Our target was a bacterial DUF2493 domain-containing protein: MRTIIAGSRNFNDYELLCAVIESCPWEITTIVSGKARGADSLGEKYAKDNDIPVDEFPANWNLHGKGAGPIRNQQMAENAEALIVLWDGISTGTKDMISRARKSNLKIMIYIYTTGKLVFN

The starting design was a 71-residue minibinder: DALEEVLKEFLKAISIVFKSFAKLYEEYEKEGNFSPKEIVEFFKKYAKRIIIIFIIFRNRLKKLEEEEKKQ

Computed backbone of the complex, before any changes:
């Protein structure tokens, strides 16, 4: 499945990210990245370390301003089948990504790393 | 069969970690340049991944047990 790896911009635990991805119940054929700091960047590192193709969807802040994040998240939701999220439970950009993935009927795995809670939707 | 599915997913996750371990071992043999410090860091990283995976699947099994009690 084409899988978005997203999460909080301050997320920096690569080994935790690897363990969460490796625990996901579906086969990952392509990693979809929003090119943000944190979880997005570590997801790209995971893809490189495991020879998984990456499709990139950078936000165009120059063109869209503050709306660039949500536009990029919508593009990813339209071009993916699943979402894995490393979330602090507070980040609104991550919440927006989850909301769009639900509306697009993606398979969703949410790991709230501040509590250790795992949610499937 | 829900228990069987979680077990299959656990075994899959462990298999992925061991494939990653085997790949790193091949690099070690090929390059021949891992210091004792690098070997210790390697072990810590893989131990951490394994511990997290066990915690994830332990928690999933606890959820299945709780769901059975509601029946």
């Amino acid at each position: 499945m084409r899988t978005i790896i997203a999460g909080s911009r301050n997320f920096n635990d690569y080994e935790l990210l690897c363990a969460v991805i490796e625990s996901c119940p579906w086969e990952i054929t392509t990693i979809v990245s929003g090119k943000a700091r944190g979880a997005d960047s570590l997801g790209e590192k995971y893809a490189k370390d495991n020879d998984i193709p990456v499709d990139e969807f950078p936000a165009n802040w120059n063109l869209h301003g503050k709306g660039a994040g949500p536009i990029r998240n919508q593009q990813m939701a339209e071009n993916a089948e699943a979402l894995i999220v490393l979330w602090d439970g507070i980040s609104t950009g991550t919440k927006d990504m989850i909301s769009r993935a639900r509306k697009s009927n993606l398979k969703i795995m949410i790991y709230i790393y501040t509590t250790g809670k795992l949610v499937f939707n | 069969d829900a228990l069987e599915e979680v077990l299959k997913e656990f075994l899959k996750a462990i298999s992925i970690v061991f494939k990653s371990f085997a790949k790193l071992y091949e690099e070690y043999e090929k390059e021949g340049n891992f210091s004792p410090k690098e070997i210790v860091e390697f072990f810590k990283k893989y131990a951490k991944r394994i511990i997290i995976i066990f915690i994830i699947f332990r928690n999933r099994l606890k959820k299945l047990e709780e769901e059975e009690k509601k029946q």

The site centred on a target helix carrying E15, A19, V20, E22 and S23. Nearby lay the acidic D13, D49 and D51, a loop containing P25, and the hydrophobic strand residues Y111, L118 and F120. The binder met this surface with two helices. Nobody measured binding here, and every structure and outcome came from a computational prediction. Each trial was built on, and compared with, the best design so far, which I'll call the reference.

Trial 1 made R49->M and I56->E in the binder's second helix, and was predicted to diminish binding sharply. R49 had formed salt bridges with target E15 and E22, while I56 had rested against target V20, S23 and Y111. The variant could not be placed reliably. Removing a complementary charge and putting an acid against hydrophobic residues were both plausible causes.

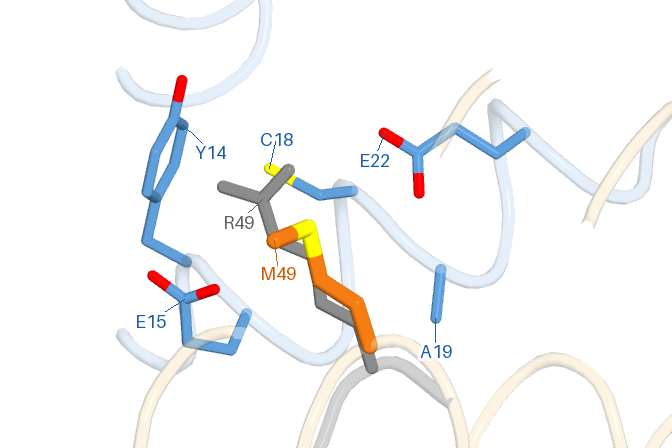
R49->M overlaid on the reference pose, with the old side chain gray, the new one orange, and target Y14, E15, C18, A19 and E22 blue. Each close-up shows one of several predicted models, with close polar atoms joined by dashes; the discussion ignores those that don't recur across predictions.

In trial 2, with V17->L and I53->V, the modelled interface deteriorated severely. V17 had only grazed target E22, and I53 had sat against target A19. Each substitution changed the size by just one carbon, yet no dependable pose emerged, a result those modest contacts did not explain.

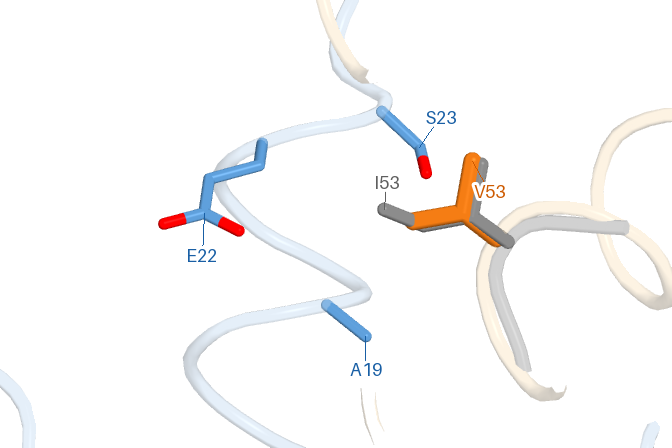
I53->V beside target A19, E22 and S23.

Trial 3 paired K12->L with I56->M, and predicted binding diminished greatly. K12 had hydrogen-bonded to the backbone of target W26, which a leucine side chain cannot do, and flexible methionine may have fitted less well than isoleucine against target V20 and Y111. The binder's position was too uncertain to tell.

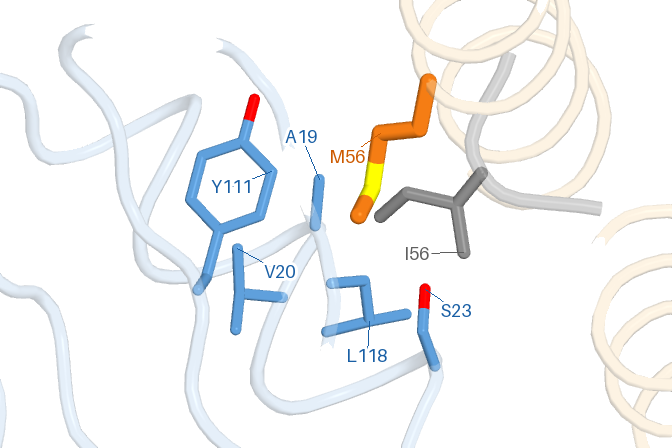
I56->M among target V20, S23, Y111 and L118.

Trial 4, E27->K with K45->H, was predicted to boost binding. K45 had simply leaned on target E15, whereas histidine hydrogen-bonded to it and also reached target Y14, although binder R49 lost its salt bridge to E15. Binder position 27 made no lasting contact either way, but a positive charge may have suited this acidic site. Both substitutions entered the reference.

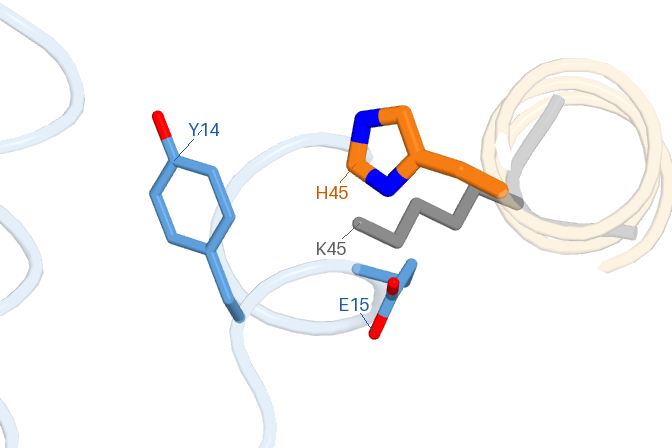
K45->H with target Y14 and E15.

With V17->N, S20->N and I52->Y in trial 5, the modelled interface deteriorated. N20 gained hydrogen bonds to target E22 and Y46, and Y52 to target D13. However, N17 loosened its contact with target E22, binder K12 let go of the target backbone, and binder K48 lost its salt bridge to target D13. The gains apparently did not cover the losses.

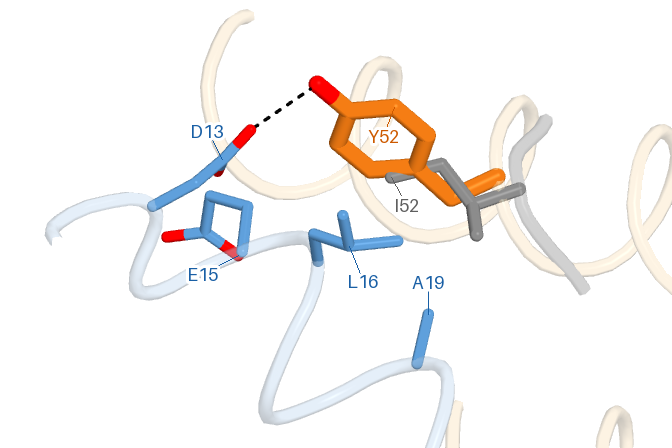
I52->Y next to target D13, E15, L16 and A19.

Trial 6 combined K23->L with I52->Y and was predicted to diminish binding steeply. Leucine could not keep the salt bridge from K23 to target D51, and tyrosine added bulk where I52 had met target L16 and A19. No trustworthy arrangement remained, and the two effects could not be separated.

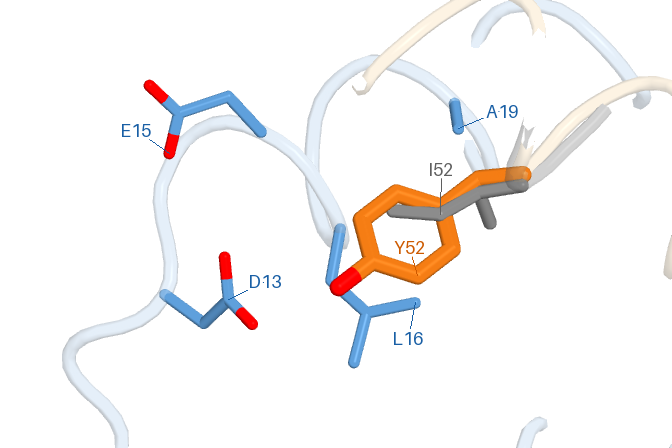
I52->Y superimposed on the reference pose, near target D13, E15, L16 and A19.

When trial 7 made I52->Y and R60->F, the modelled interface deteriorated drastically. R60 had lain across target L118 and F120, seemingly suitable neighbours for phenylalanine. Yet the variant had no well-defined placement, and the earlier contacts offered little explanation.

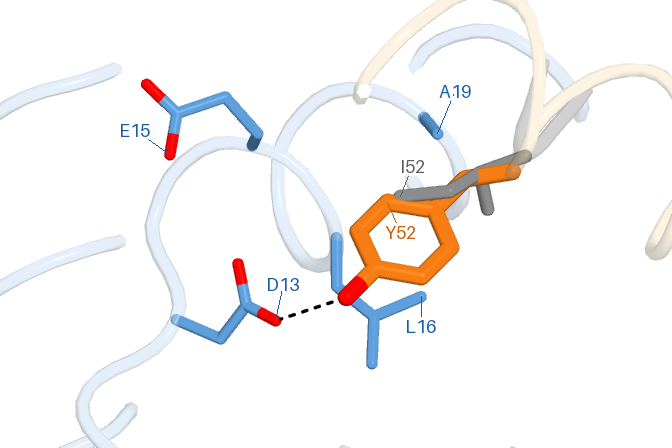
I52->Y shown with target D13, E15, L16 and A19.

Trial 8 brought K23->L and R49->V, a pair predicted to diminish binding heavily. K23 had formed a salt bridge with target D51, and R49 with target E22. Stripping both positive charges from a binder facing so many acids may explain why it found no settled position.

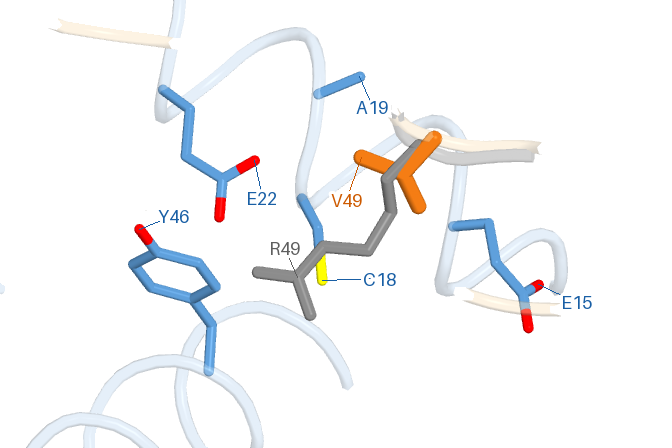
R49->V laid over the reference pose, with target E15, C18, A19, E22 and Y46.

In trial 9, K23->E, H45->E and R60->A made the modelled interface deteriorate severely. The new pose was unreliable, but in the old one the glutamates would have faced target D51 and E15, inviting repulsion. Alanine would also have offered little to target L118 and F120.

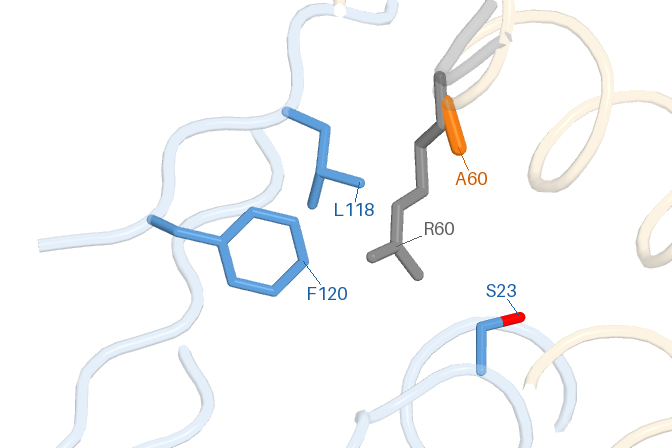
R60->A overlaid on the reference pose, beside target S23, L118 and F120.

Trial 10 introduced E9->M, L24->Q and K63->D, which together were predicted to boost binding. M9 kept the contact with target P25 and extended to F120, a sensible setting for a long nonpolar side chain. Q24 hydrogen-bonded to the backbone of target D49 and D63 brushed target K117, where their predecessors had made no stable contact. Binder S20 and N59 also gained hydrogen bonds, to target N50 and the G116 backbone respectively, while binder K48 lost its salt bridge. No single substitution could take the credit, and all three were carried forward.

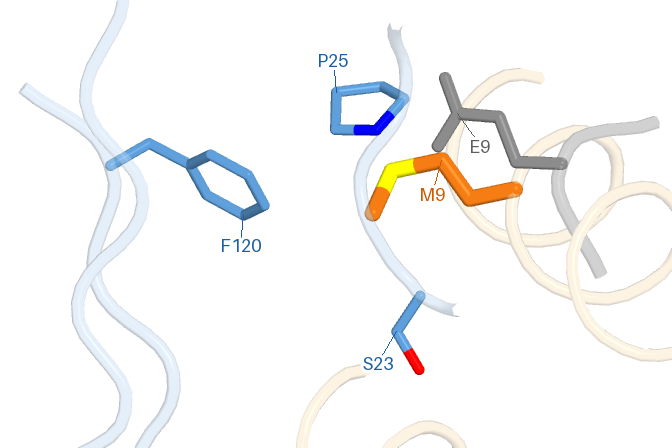
E9->M near target S23, P25 and F120.

Trial 11 applied I52->Y and R60->F to this new reference, and the modelled interface improved. Y52 gave up isoleucine's contact with target A19, but stayed against E15 and L16 and hydrogen-bonded to D13. F60 covered target L118 and F120, where arginine had by then reached only F120. Binder K12, S20 and Q24 lost hydrogen bonds, but the variant became the reference. Notice that these were exactly the substitutions of trial 7: their effect depended on the rest of the binder.

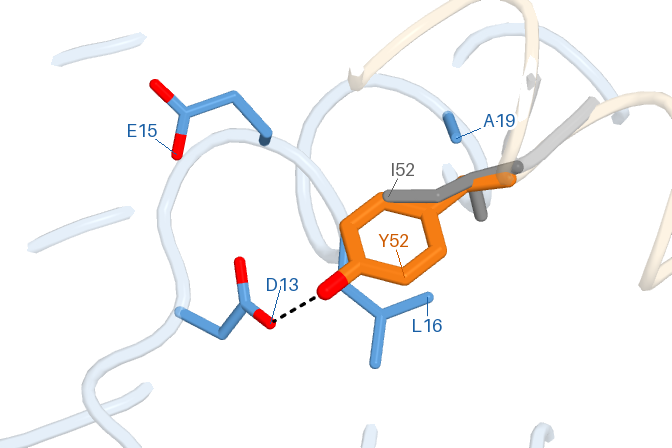
I52->Y alongside target D13, E15, L16 and A19.

Q24->N, I53->W and I56->L, in trial 12, were predicted to diminish binding greatly. The shorter N24 lost a faint contact with target D49, and tryptophan only skimmed target A19, where isoleucine had sat firmly. L56 kept the same partners, but binder F57 left target S23 and binder F60 left target L118. Perhaps the large ring held the helix away.

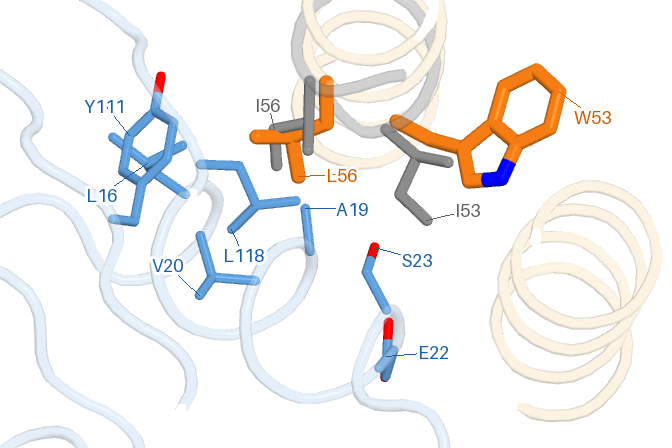
I56->L and I53->W facing target A19, V20, S23, Y111 and L118.

Trial 13 made A13->Q and I53->Q, and the modelled interface deteriorated sharply. Where alanine had hardly touched, Q13 hydrogen-bonded to the target backbone at E22 and C24. Q53 stayed on target A19, adding bonds to its backbone and to S23. Meanwhile binder K12 lost its bond to the backbone of target C24, and binder F57 came off target S23. Burying polar groups costs them their water, and the new bonds may not have repaid that.

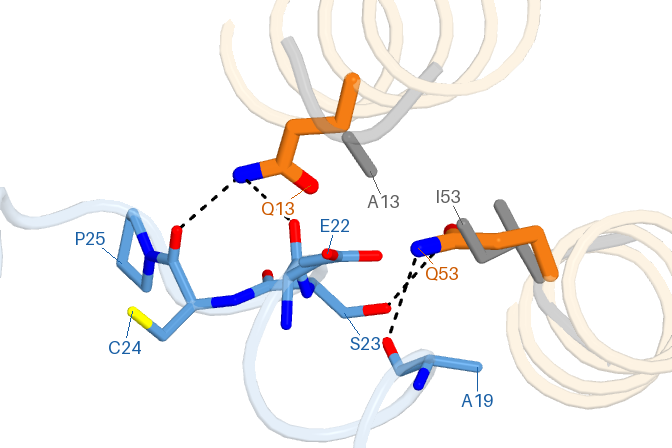
I53->Q and A13->Q with target A19, E22, S23, C24 and P25.

Predicted binding diminished with R49->K and Y52->M in trial 14. Lysine preserved arginine's contacts, including the salt bridge to target E22. Methionine stayed against target E15 and L16 but lost tyrosine's packing and hydrogen bond with D13. That loss seemed the likelier cause, though neither substitution was tested alone.

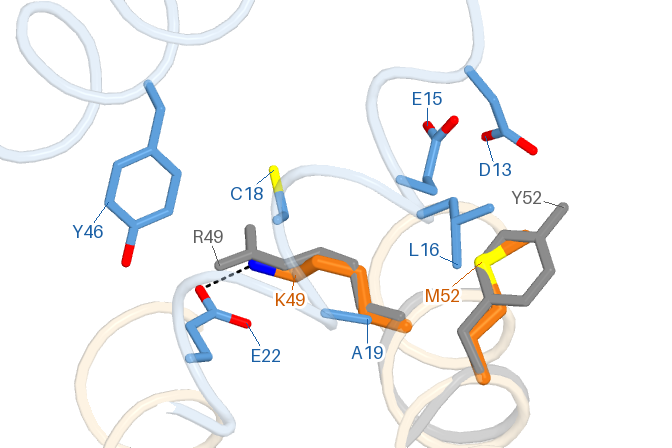
R49->K and Y52->M beside target D13, E15, L16, C18 and E22.

Trial 15 combined K23->L, I53->L and F57->H, leaving predicted binding essentially unchanged. L53 still met target A19, and H57 still met target S23. The salt bridge to target D51 disappeared, perhaps offset as binder Q24 regained its bond to the D49 backbone and binder A13 settled against target E22. The reference stayed as it was.

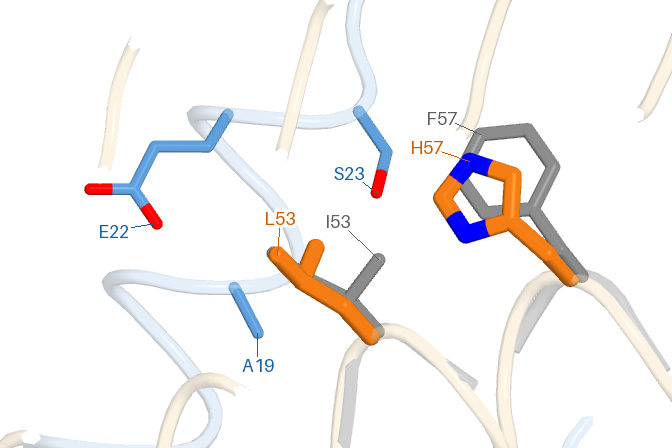
I53->L and F57->H near target A19, E22 and S23.

In trial 16, M9->G and V17->L were predicted to diminish binding markedly. Glycine gave up methionine's contacts with target P25 and F120, and may also have destabilised the helix. L17, although larger than valine, no longer held contact with target E22.

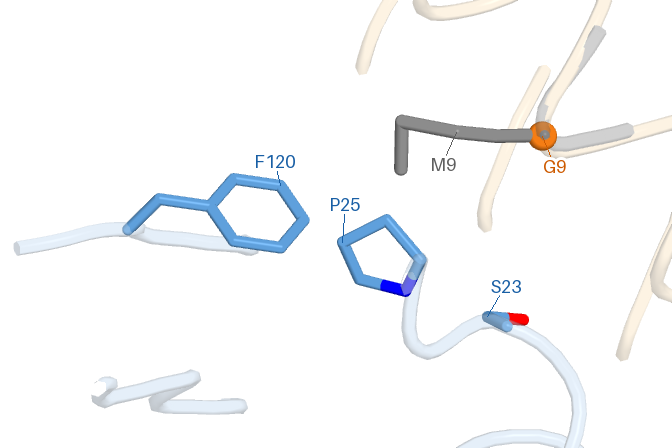
M9->G opposite target S23, P25 and F120.

Trial 17 made Y52->T and F57->S, and the modelled interface deteriorated. Threonine touched target A19 in place of D13, E15 and L16, while serine lost the contact with target S23. The small side chains probably could not span the gaps that the rings had filled.

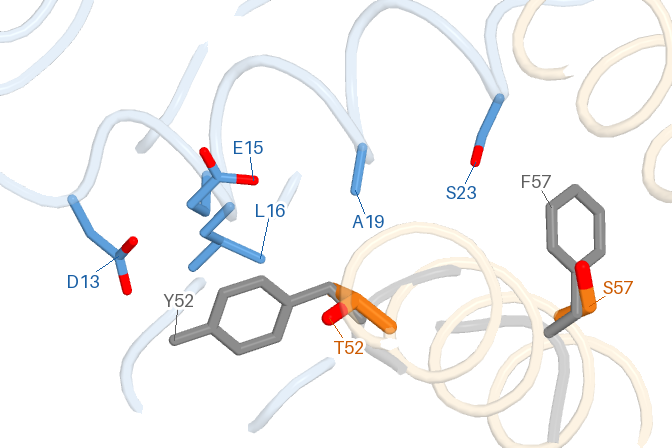
Y52->T and F57->S with target D13, E15, L16, A19 and S23.

The best design overall was therefore the one from trial 11: DALEEVLKMFLKAISIVFKSFAKQYEKYEKEGNFSPKEIVEFFKHYAKRIIYIFIIFRNFLKDLEEEEKKQ

It carried E9->M, L24->Q, E27->K, K45->H, I52->Y, R60->F and K63->D. Its modelled interface was greatly improved over the start, and was predicted with confidence.

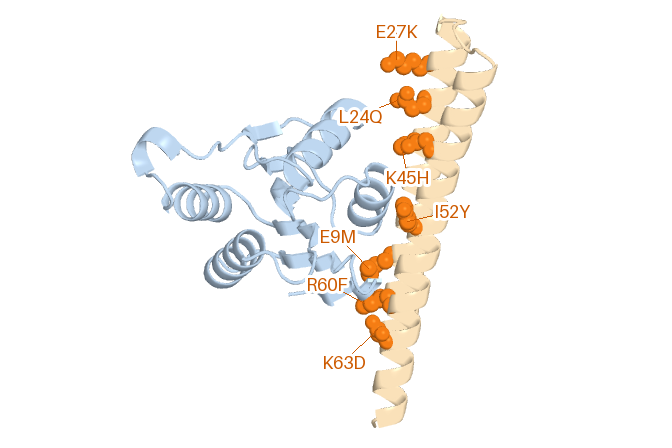
The final complex, with the target pale blue, the binder pale orange, and side chains that differ from the start as orange spheres.

So what did this target want from a binder? Along the second helix, the predictions favored medium-sized hydrophobic side chains at 53 and 56, over target A19, V20 and Y111, and a ring at 57 against target S23. They favored partners for the target's acids: binder H45 for E15, R49 for E22 and Y52 for D13. Binder M9 and F60 covered the nonpolar patch of target P25, L118 and F120, while binder D63 ended up in a salt bridge with target K117. The bridge from binder K23 to target D51 was dispensable in at least one setting.

The predictions disfavored designs that removed the charge at binder position 49, put acids opposite acids, shrank 9 or 52, placed tryptophan, glutamine or valine at 53, or replaced V17 or I56. Because substitutions always came in groups, these preferences remained inferences. Extra hydrogen bonds were no guarantee of a better model, and Y52 with F60 was favored only after other parts of the binder had changed.